The target is a conserved protein/domain of the DIM6/NTAB family from Burkholderiaceae, typically associated with flavoprotein oxygenase.

Target sequence: MDAIELEEARELVHNLMMPSSEVKRNYHNAMAALAGAVSVVTTMDDGRATGFAATAVCSVTDEPPTLLVCVNHAASVYAAFSRAEKLCVNTLSSDQVQVAKLFGGKTPQAERFAAGRWSTLSTGSPVLVEAAVAFDCSVKNRVSVGTHDVILCNVEYVSRLNNPTGLVYFGRSYHGVG

Starting binder sequence: MTPLEQKALADPGVRQLMARINELRQEAYDGYIALENGSDGGPVTAEEYAPYDAIYDEADRTEEELIVLVYEVLNR

Structure prediction before any mutation:
């Protein structure tokens, strides 16, 4: 058996230690570098305003106007959003970091909605008045994927500020843009 | 599997370090997931991640030990 060099041993160890679980862990860590616009997704559930912070929001198509939102099965709000027929996606302005933190944390729902000013548009879902954009939606369908639901939403009404700023989550922190 | 890979895996010390690295990496990952599942989409801070980052760093140091051991085993 021929002698090997240290770099050959390193390469061999790399190949031996390349299981599918390492891909999952690397994927998780890499997602911090996928910059995402911050939204607060809201609904009415049994007469109670309910909402959570999200970066997993994506335009799907303009015909008809459709977006998606992902919700973690482990989220405190999951039961409400699993039942929801209507929701609003409130895309945050750069000065709304406190709103993002309240809706993304463990704060009771009533305390979350005490921050900011809230109205309604067409669906009855809570709409954040000073949000950069609000997409007021009806739920089209849901797809369960691993630990999350993908909620496909038909957009019924859009409200937008003039000259909006944005809030981005990147590197596990919040950044204002615009 | 190559003959060199088979020779390395025949060593029980190599298998023990591989198992330890996998255990450490799984522990760190489970910690990250638990922190993130405990919030409704908001930030998990660098300070909250730090204990699990430390476990992942230990796994990386253990992998360097494994590289040295494999080098020694394959040059016997």
């Amino acid at each position: 058996m021929d002698a090997i060099e240290l770099e050959e041993a390193r390469e061999l160890v790399h190949n031996l230690m390349m299981p599918s679980s390492e891909v999952k862990r690397n994927y998780h860590n890499a997602m911090a570098a996928l910059a995402g616009a911050v939204s607060v997704v809201t609904t009415m559930d049994d007469g109670r305003a309910t909402g959570f912070a999200a970066t997993a929001v994506c335009s799907v198509t303009d015909e008809p106007p459709t977006l998606l939102v992902c919700v973690n099965h482990a989220a405190s709000v999951y039961a409400a959003f699993s039942r929801a027929e209507k929701l609003c996606v409130n895309t945050l302005s750069s000065d709304q970091v406190q709103v993002a933190k309240l809706f993304g944390g463990k704060t009771p729902q009533a305390e979350r909605f005490a921050a900011g000013r809230w109205s309604t548009l067409s669906t009855g879902s809570p709409v954040l008045v000073e949000a950069a954009v609000a997409f007021d939606c009806s739920v089209k369908n849901r797809v369960s994927v691993g630990t999350h639901d993908v909620i496909l939403c038909n957009v019924e009404y859009v409200s937008r500020l003039n000259n909006p700023t944005g809030l981005v989550y990147f590197g596990r922190s919040y950044h204002g843009v615009g | 599997m190559t003959p060199l890979e088979q020779k390395a895996l025949a060593d029980p010390g190599v298998r023990q370090l591989m198992a330890r690295i996998n255990e450490l990496r799984q522990e760190a990952y489970d910690g990250y997931i638990a922190l993130e599942n405990g919030s409704d989409g908001g930030p998990v801070t660098a300070e909250e991640y730090a204990p699990y980052d430390a476990i992942y760093d230990e796994a990386d140091r253990t992998e360097e030990e494994l590289i040295v051991l494999v080098y020694e085993v394959l040059n016997r």

All structures, and all verdicts on whether binding rose, fell or held steady, came from computation rather than measurement.

## Candidate 1: D40→S + Y49→L

In the binder's loop, D40 formed a salt bridge with target R112 and hydrogen bonds with A53, S76 and G104. Binder Y49, in helix 3, rested against target R172.

The mutations were predicted to weaken binding, and the starting design remained the current lead. L49 still reached R172. S40 hydrogen-bonded to R112 and the backbone of target F103 and G105, but no longer to S76. Losing the charge pairing was a plausible cost, although the mutations were not tested separately.

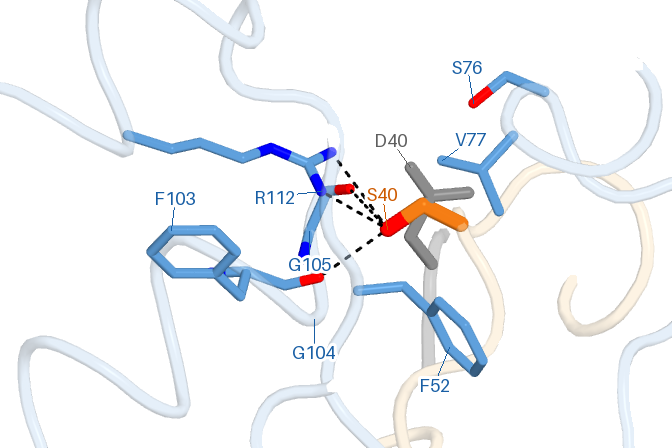
D40→S near target S76, F103, G105 and R112, with the old side chain gray, the new one orange and target residues blue. Each close-up shows one of several predicted models, with close polar atoms joined by dashes; the text goes by what most predictions agree on, which may be fewer bonds.

## Candidate 2: G42→D + P43→L

Loop residue G42 made a backbone hydrogen bond with target G104, while P43 lay against target Y169 and Y174.

The modelled interface improved, making this the current lead. L43 kept both tyrosine contacts and added target A53, whereas D42 only grazed target N72 and H148. Leucine may have covered the largely nonpolar patch more fully, but credit belonged to the pair.

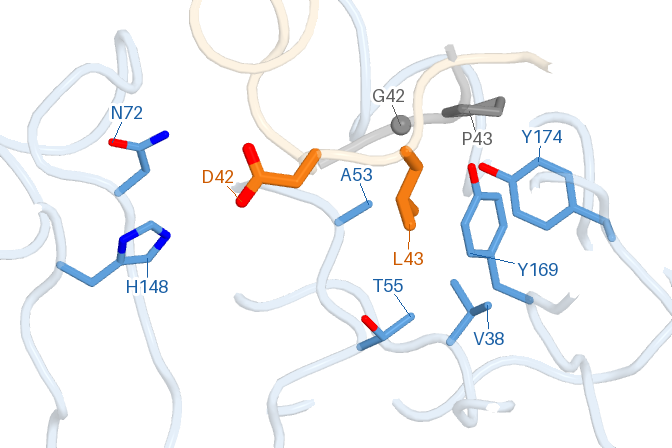
G42→D + P43→L among target A53, N72, H148, Y169 and Y174.

## Candidate 3: A10→S + V44→I

A10, in helix 1, had no lasting contact with the target. Loop residue V44 hydrogen-bonded to target Y169 through its backbone.

Predicted binding strengthened, and both mutations were carried forward. Neither residue gained a partner, but binder D42 now hydrogen-bonded to target T55, and binder D60 formed a salt bridge with target R25. The benefit may have been indirect, arising from how the loop and helices settled.

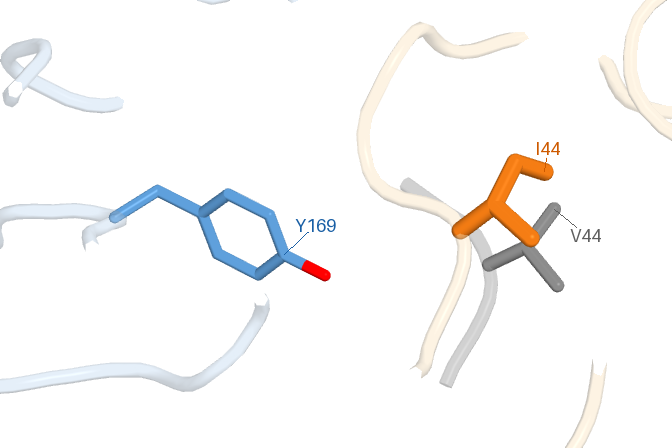
V44→I beside target Y169.

## Candidate 4: D11→N + I33→R

Neither D11, in the loop after helix 1, nor I33, in helix 2, consistently touched the target.

The modelled interface was essentially unchanged, so the current lead stayed. N11 remained unengaged and R33 merely brushed target T147. With no firm partner at either position, the changes in charge apparently mattered little.

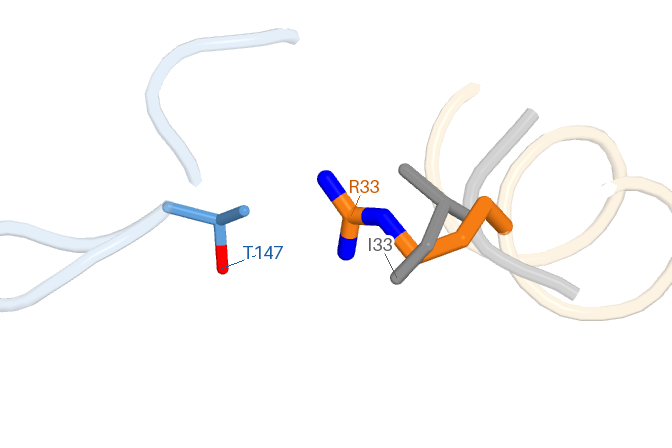
I33→R near target T147.

## Candidate 5: A19→Q + I33→R

The same mutation at position 33 was paired with one at A19, another helix 2 residue without a regular target partner.

Predicted binding again held steady, and neither mutation was kept. Q19 found no partner, and R33 had the same marginal contact with target T147. Both positions seemed to tolerate long polar side chains without profiting from them.

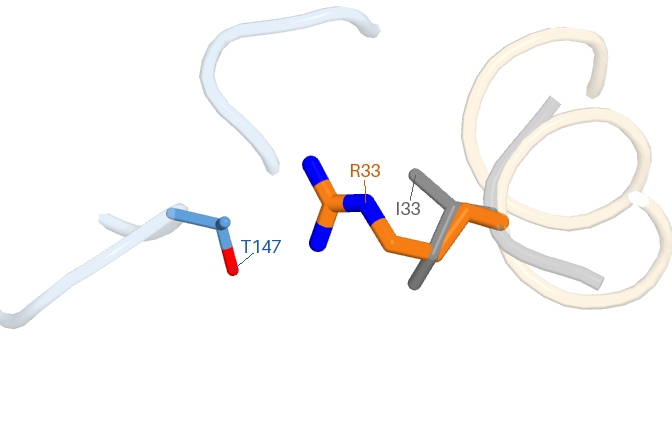
I33→R and the nearby target residue T147.

## Candidate 6: D40→P + E64→D

In the current lead, D40 hydrogen-bonded to target S76 and G105 and paired with R112. E64, in helix 3, formed a salt bridge with target R10.

The modelled interface deteriorated sharply, and the pair was dropped. P40 lay against target F52, A75 and V77 and made a backbone hydrogen bond with N72, while the shorter D64 scarcely reached R10. Both salt bridges vanished, as did backbone-directed bonds from binder G41 and D42. Proline, which lacks both a charge and an amide hydrogen, probably disturbed the loop, although the lost R10 pairing may also have counted.

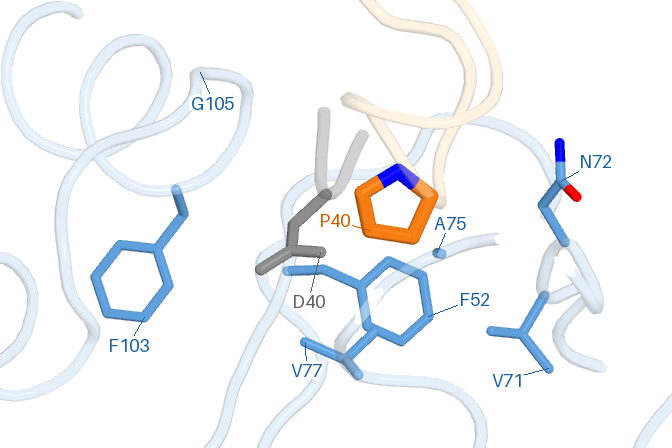
D40→P among target F52, N72, A75 and V77.

## Candidate 7: L9→V + V70→A

Binder L9, in helix 1, leaned on target L16, and V70, in helix 3, on target V13.

The mutations made no appreciable difference to predicted binding and were not adopted. V9 still met L16, while A70 retained only slight contact with V13. This part of the hydrophobic surface appeared to tolerate trimming, perhaps because binder L66 and I67 also covered V13.

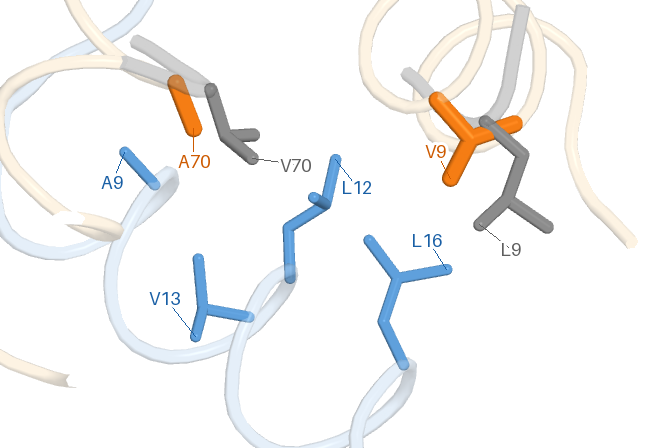
L9→V + V70→A facing target A9, L12, V13 and L16.

## Candidate 8: I21→R + E36→D

In helix 2, I21 sat against target M17 and E36 hydrogen-bonded to target H28.

Binding was predicted to weaken, leaving the current lead in place. D36 preserved the bond to H28, but R21 hardly met M17, and binder D60 lost its salt bridge with target R25. A charged side chain was probably a poor replacement beside methionine, though shortening residue 36 could also have shifted the fit.

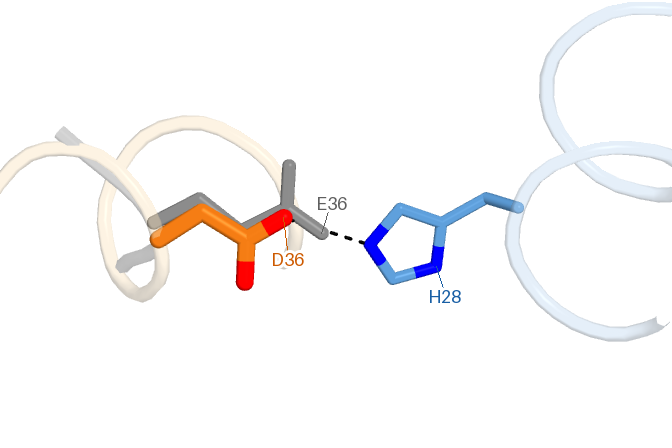
E36→D next to target H28.

## Candidate 9: N37→D + A46→G

N37, at the end of helix 2, hydrogen-bonded to target N72 and touched A74. A46, in helix 3, had only glancing contact with target R172.

The modelled interface deteriorated, and the candidate was set aside. G46 gained a backbone hydrogen bond with R172, but D37 lost the N72 bond, and binder D42 lost its bonds to target T55. Aspartate cannot donate a side-chain hydrogen bond as asparagine does, and glycine may have loosened the helix; either could have unsettled the intervening loop.

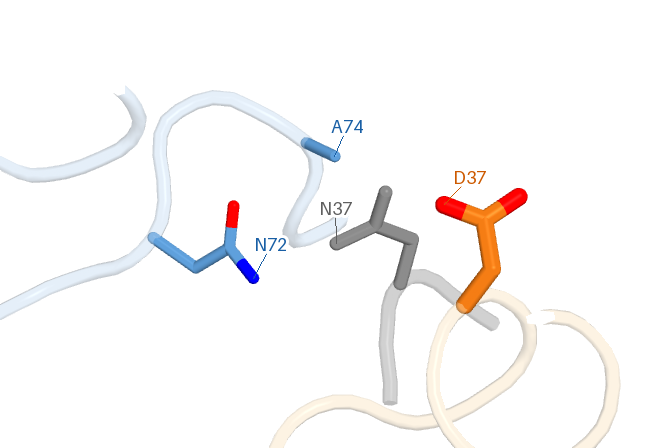
N37→D beside target N72 and A74.

## Candidate 10: L35→I + V68→I

L35, in helix 2, and V68, in helix 3, both lacked persistent target contacts.

This pair was predicted to strengthen binding and became part of the current lead. Neither isoleucine engaged the target, so the contacts did not explain the gain. Altered packing within the binder was one possibility.

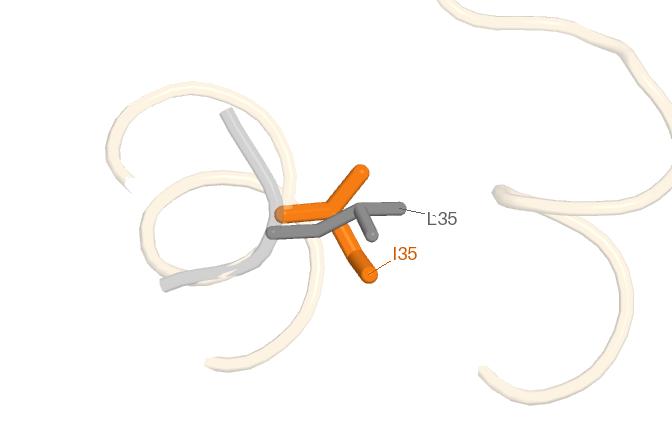
L35→I, with no target residue close enough to be drawn.

## Candidate 11: I44→V + I68→V

These mutations restored two starting residues. I44 bonded to target Y169 through its backbone, while I68 had no target partner.

Predicted binding weakened, so both isoleucines were retained. V44 kept the backbone bond, but binder D42 lost its contact with target A54 and a hydrogen bond to T55. That bond had first appeared alongside I44, suggesting that isoleucine helped position the loop, although position 44 was never changed alone.

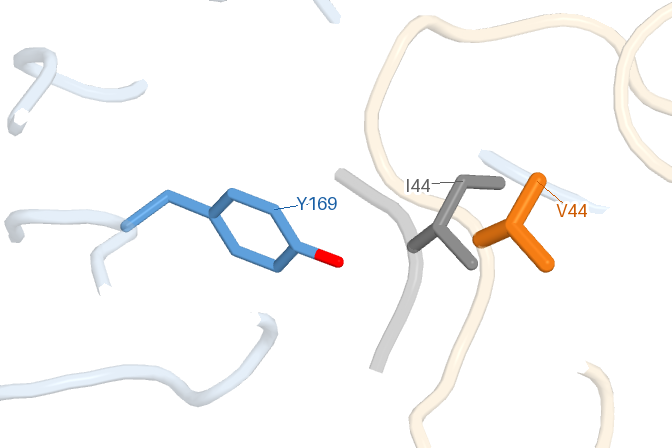
I44→V beside target Y169.

## Candidate 12: D60→P + L74→F

In helix 3, D60 formed a salt bridge with target R25, and L74 nestled against target I4.

The modelled interface worsened, and neither mutation was kept. F74 reached target L12 as well as I4, but P60 had no partner, and binder Y49 and Y56 lost contact with target H28 and R25, respectively. Proline in mid-helix probably distorted the backbone as well as removing the charge.

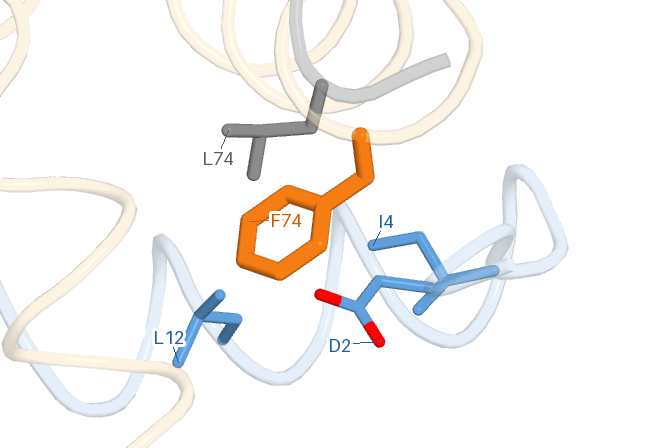
L74→F near target D2, I4 and L12.

## Candidate 13: A46→R + N75→L

A46 lay just within reach of target R172. N75, near the binder's C-terminus, touched target A3 and hydrogen-bonded to the backbone of I4.

The pair was predicted to weaken binding and was discarded. R46 bonded to the backbone of target G171, while L75 disengaged. Leucine's inability to form a side-chain hydrogen bond may have released this end of the helix, and another positive charge near R172 may also have been unfavorable.

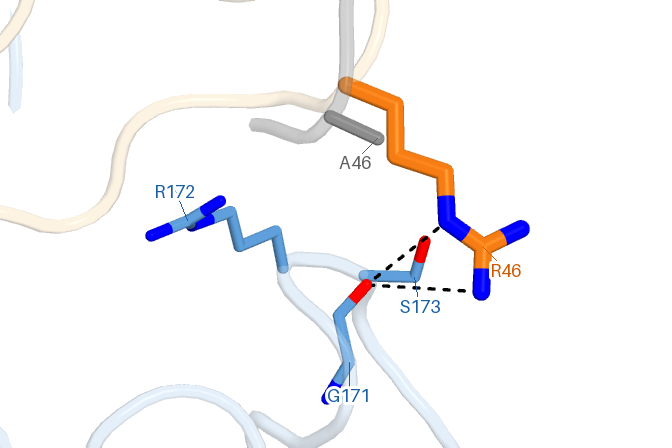
A46→R beside target G171, R172 and S173.

## Candidate 14: L43→A + E63→Y

L43 covered target V38, A53, T55 and Y169. E63, in helix 3, rested on target V13.

Predicted binding stayed about level, and the current lead was unchanged. A43 touched only target Y169 and Y174, making a backbone hydrogen bond to the latter. Y63 spanned target V13 and M17 and bonded to the backbone of H14. Gains from tyrosine may have offset losses in the loop, or both mutations may have been nearly neutral.

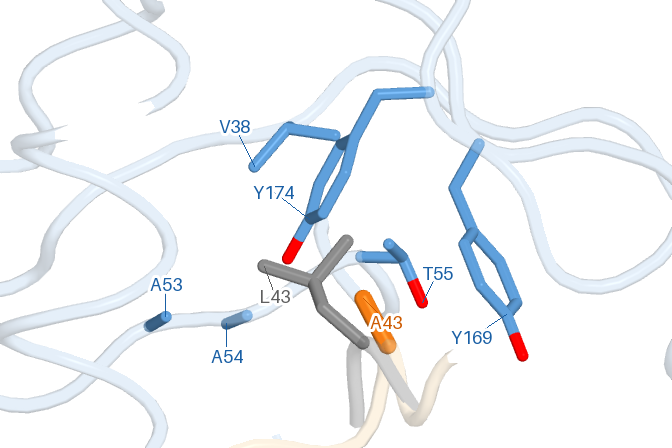
L43→A among target V38, A53, T55, Y169 and Y174.

## Candidate 15: L9→E + D42→E

Binder L9 contacted target L16. D42 fitted against target A54 and T55, hydrogen-bonding to the T55 side chain and the backbone of T55 and A56.

The modelled interface deteriorated severely, and the pair was dropped. E9 hardly reached L16, and E42 exchanged its whole network for a bond to target H148. Glutamate was probably too long for the site that aspartate occupied. Position 9, which had accepted valine, may also have suffered from a charge against a nonpolar surface.

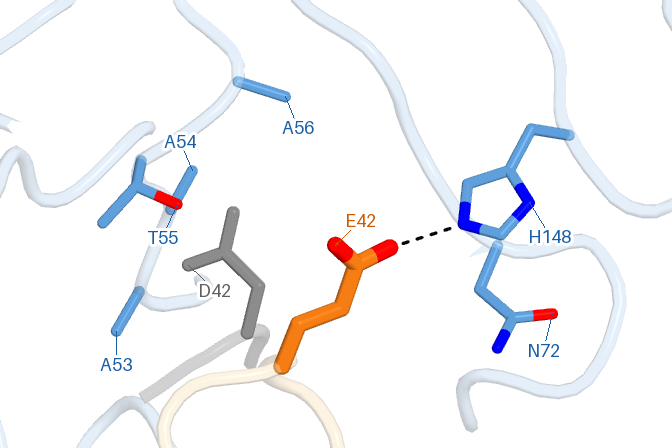
D42→E near target A54, T55, A56 and H148.

## Candidate 16: L43→F + T45→E

L43 lay against target V38, A53, T55 and Y169, while T45, also in the loop, skimmed Y169 and R172.

Predicted binding declined, so the current lead stood. F43 added contacts with target A54 and Y174, and E45 formed a salt bridge with target K101. However, binder D42 drew back from A54 and T55 and lost its bond to A56. The larger ring may have crowded its neighbor, or the new salt bridge may have pulled the loop aside.

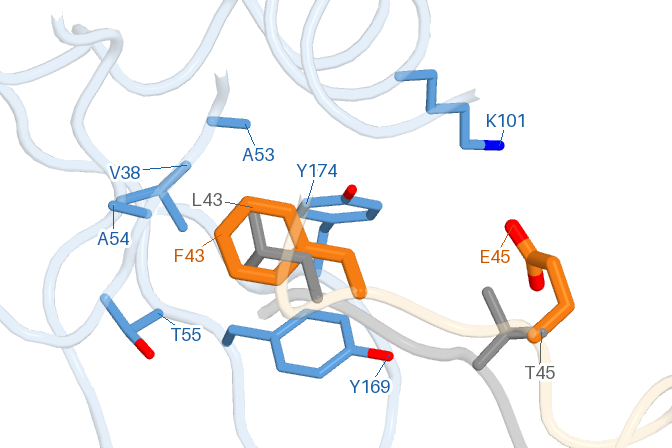
L43→F + T45→E among target V38, A54, T55, K101 and Y174.

## The final design

Candidate 10 was the best overall, carrying A10→S + L35→I + G42→D + P43→L + V44→I + V68→I. Its interface was modelled with confidence, and it was predicted to bind far more strongly than the starting design.

Final binder sequence: MTPLEQKALSDPGVRQLMARINELRQEAYDGYIAIENGSDGDLITAEEYAPYDAIYDEADRTEEELIILVYEVLNR

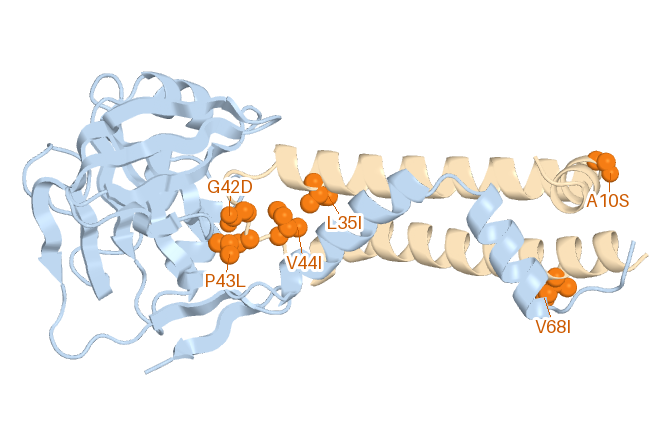
The final complex, with the target pale blue, the binder pale orange and side chains that differ from the start as orange spheres.

Because mutations came in pairs, preferences at single positions remained inferences. In the binder's loop, the predictions favored aspartate at 40 for target S76 and R112, and aspartate at 42 for T55 and A56. Leucine at 43 suited the patch around target Y169, although alanine was tolerated alongside Y63. Isoleucine was favored at 35, 44 and 68, apparently for indirect reasons.

Along the helices, the predictions favored nonpolar residues at 9 and 21 against target L16 and M17, with 66 and 67 covering V13. They also favored keeping acidic D60 and E64 opposite target R25 and R10, and the amides N37 and N75 for target N72 and the I4 backbone. Positions 11, 19, 33 and 70 appeared permissive. The changes to avoid were proline at 40 or 60, charge on the hydrophobic face, and anything that displaced D42, even when it brought new contacts elsewhere.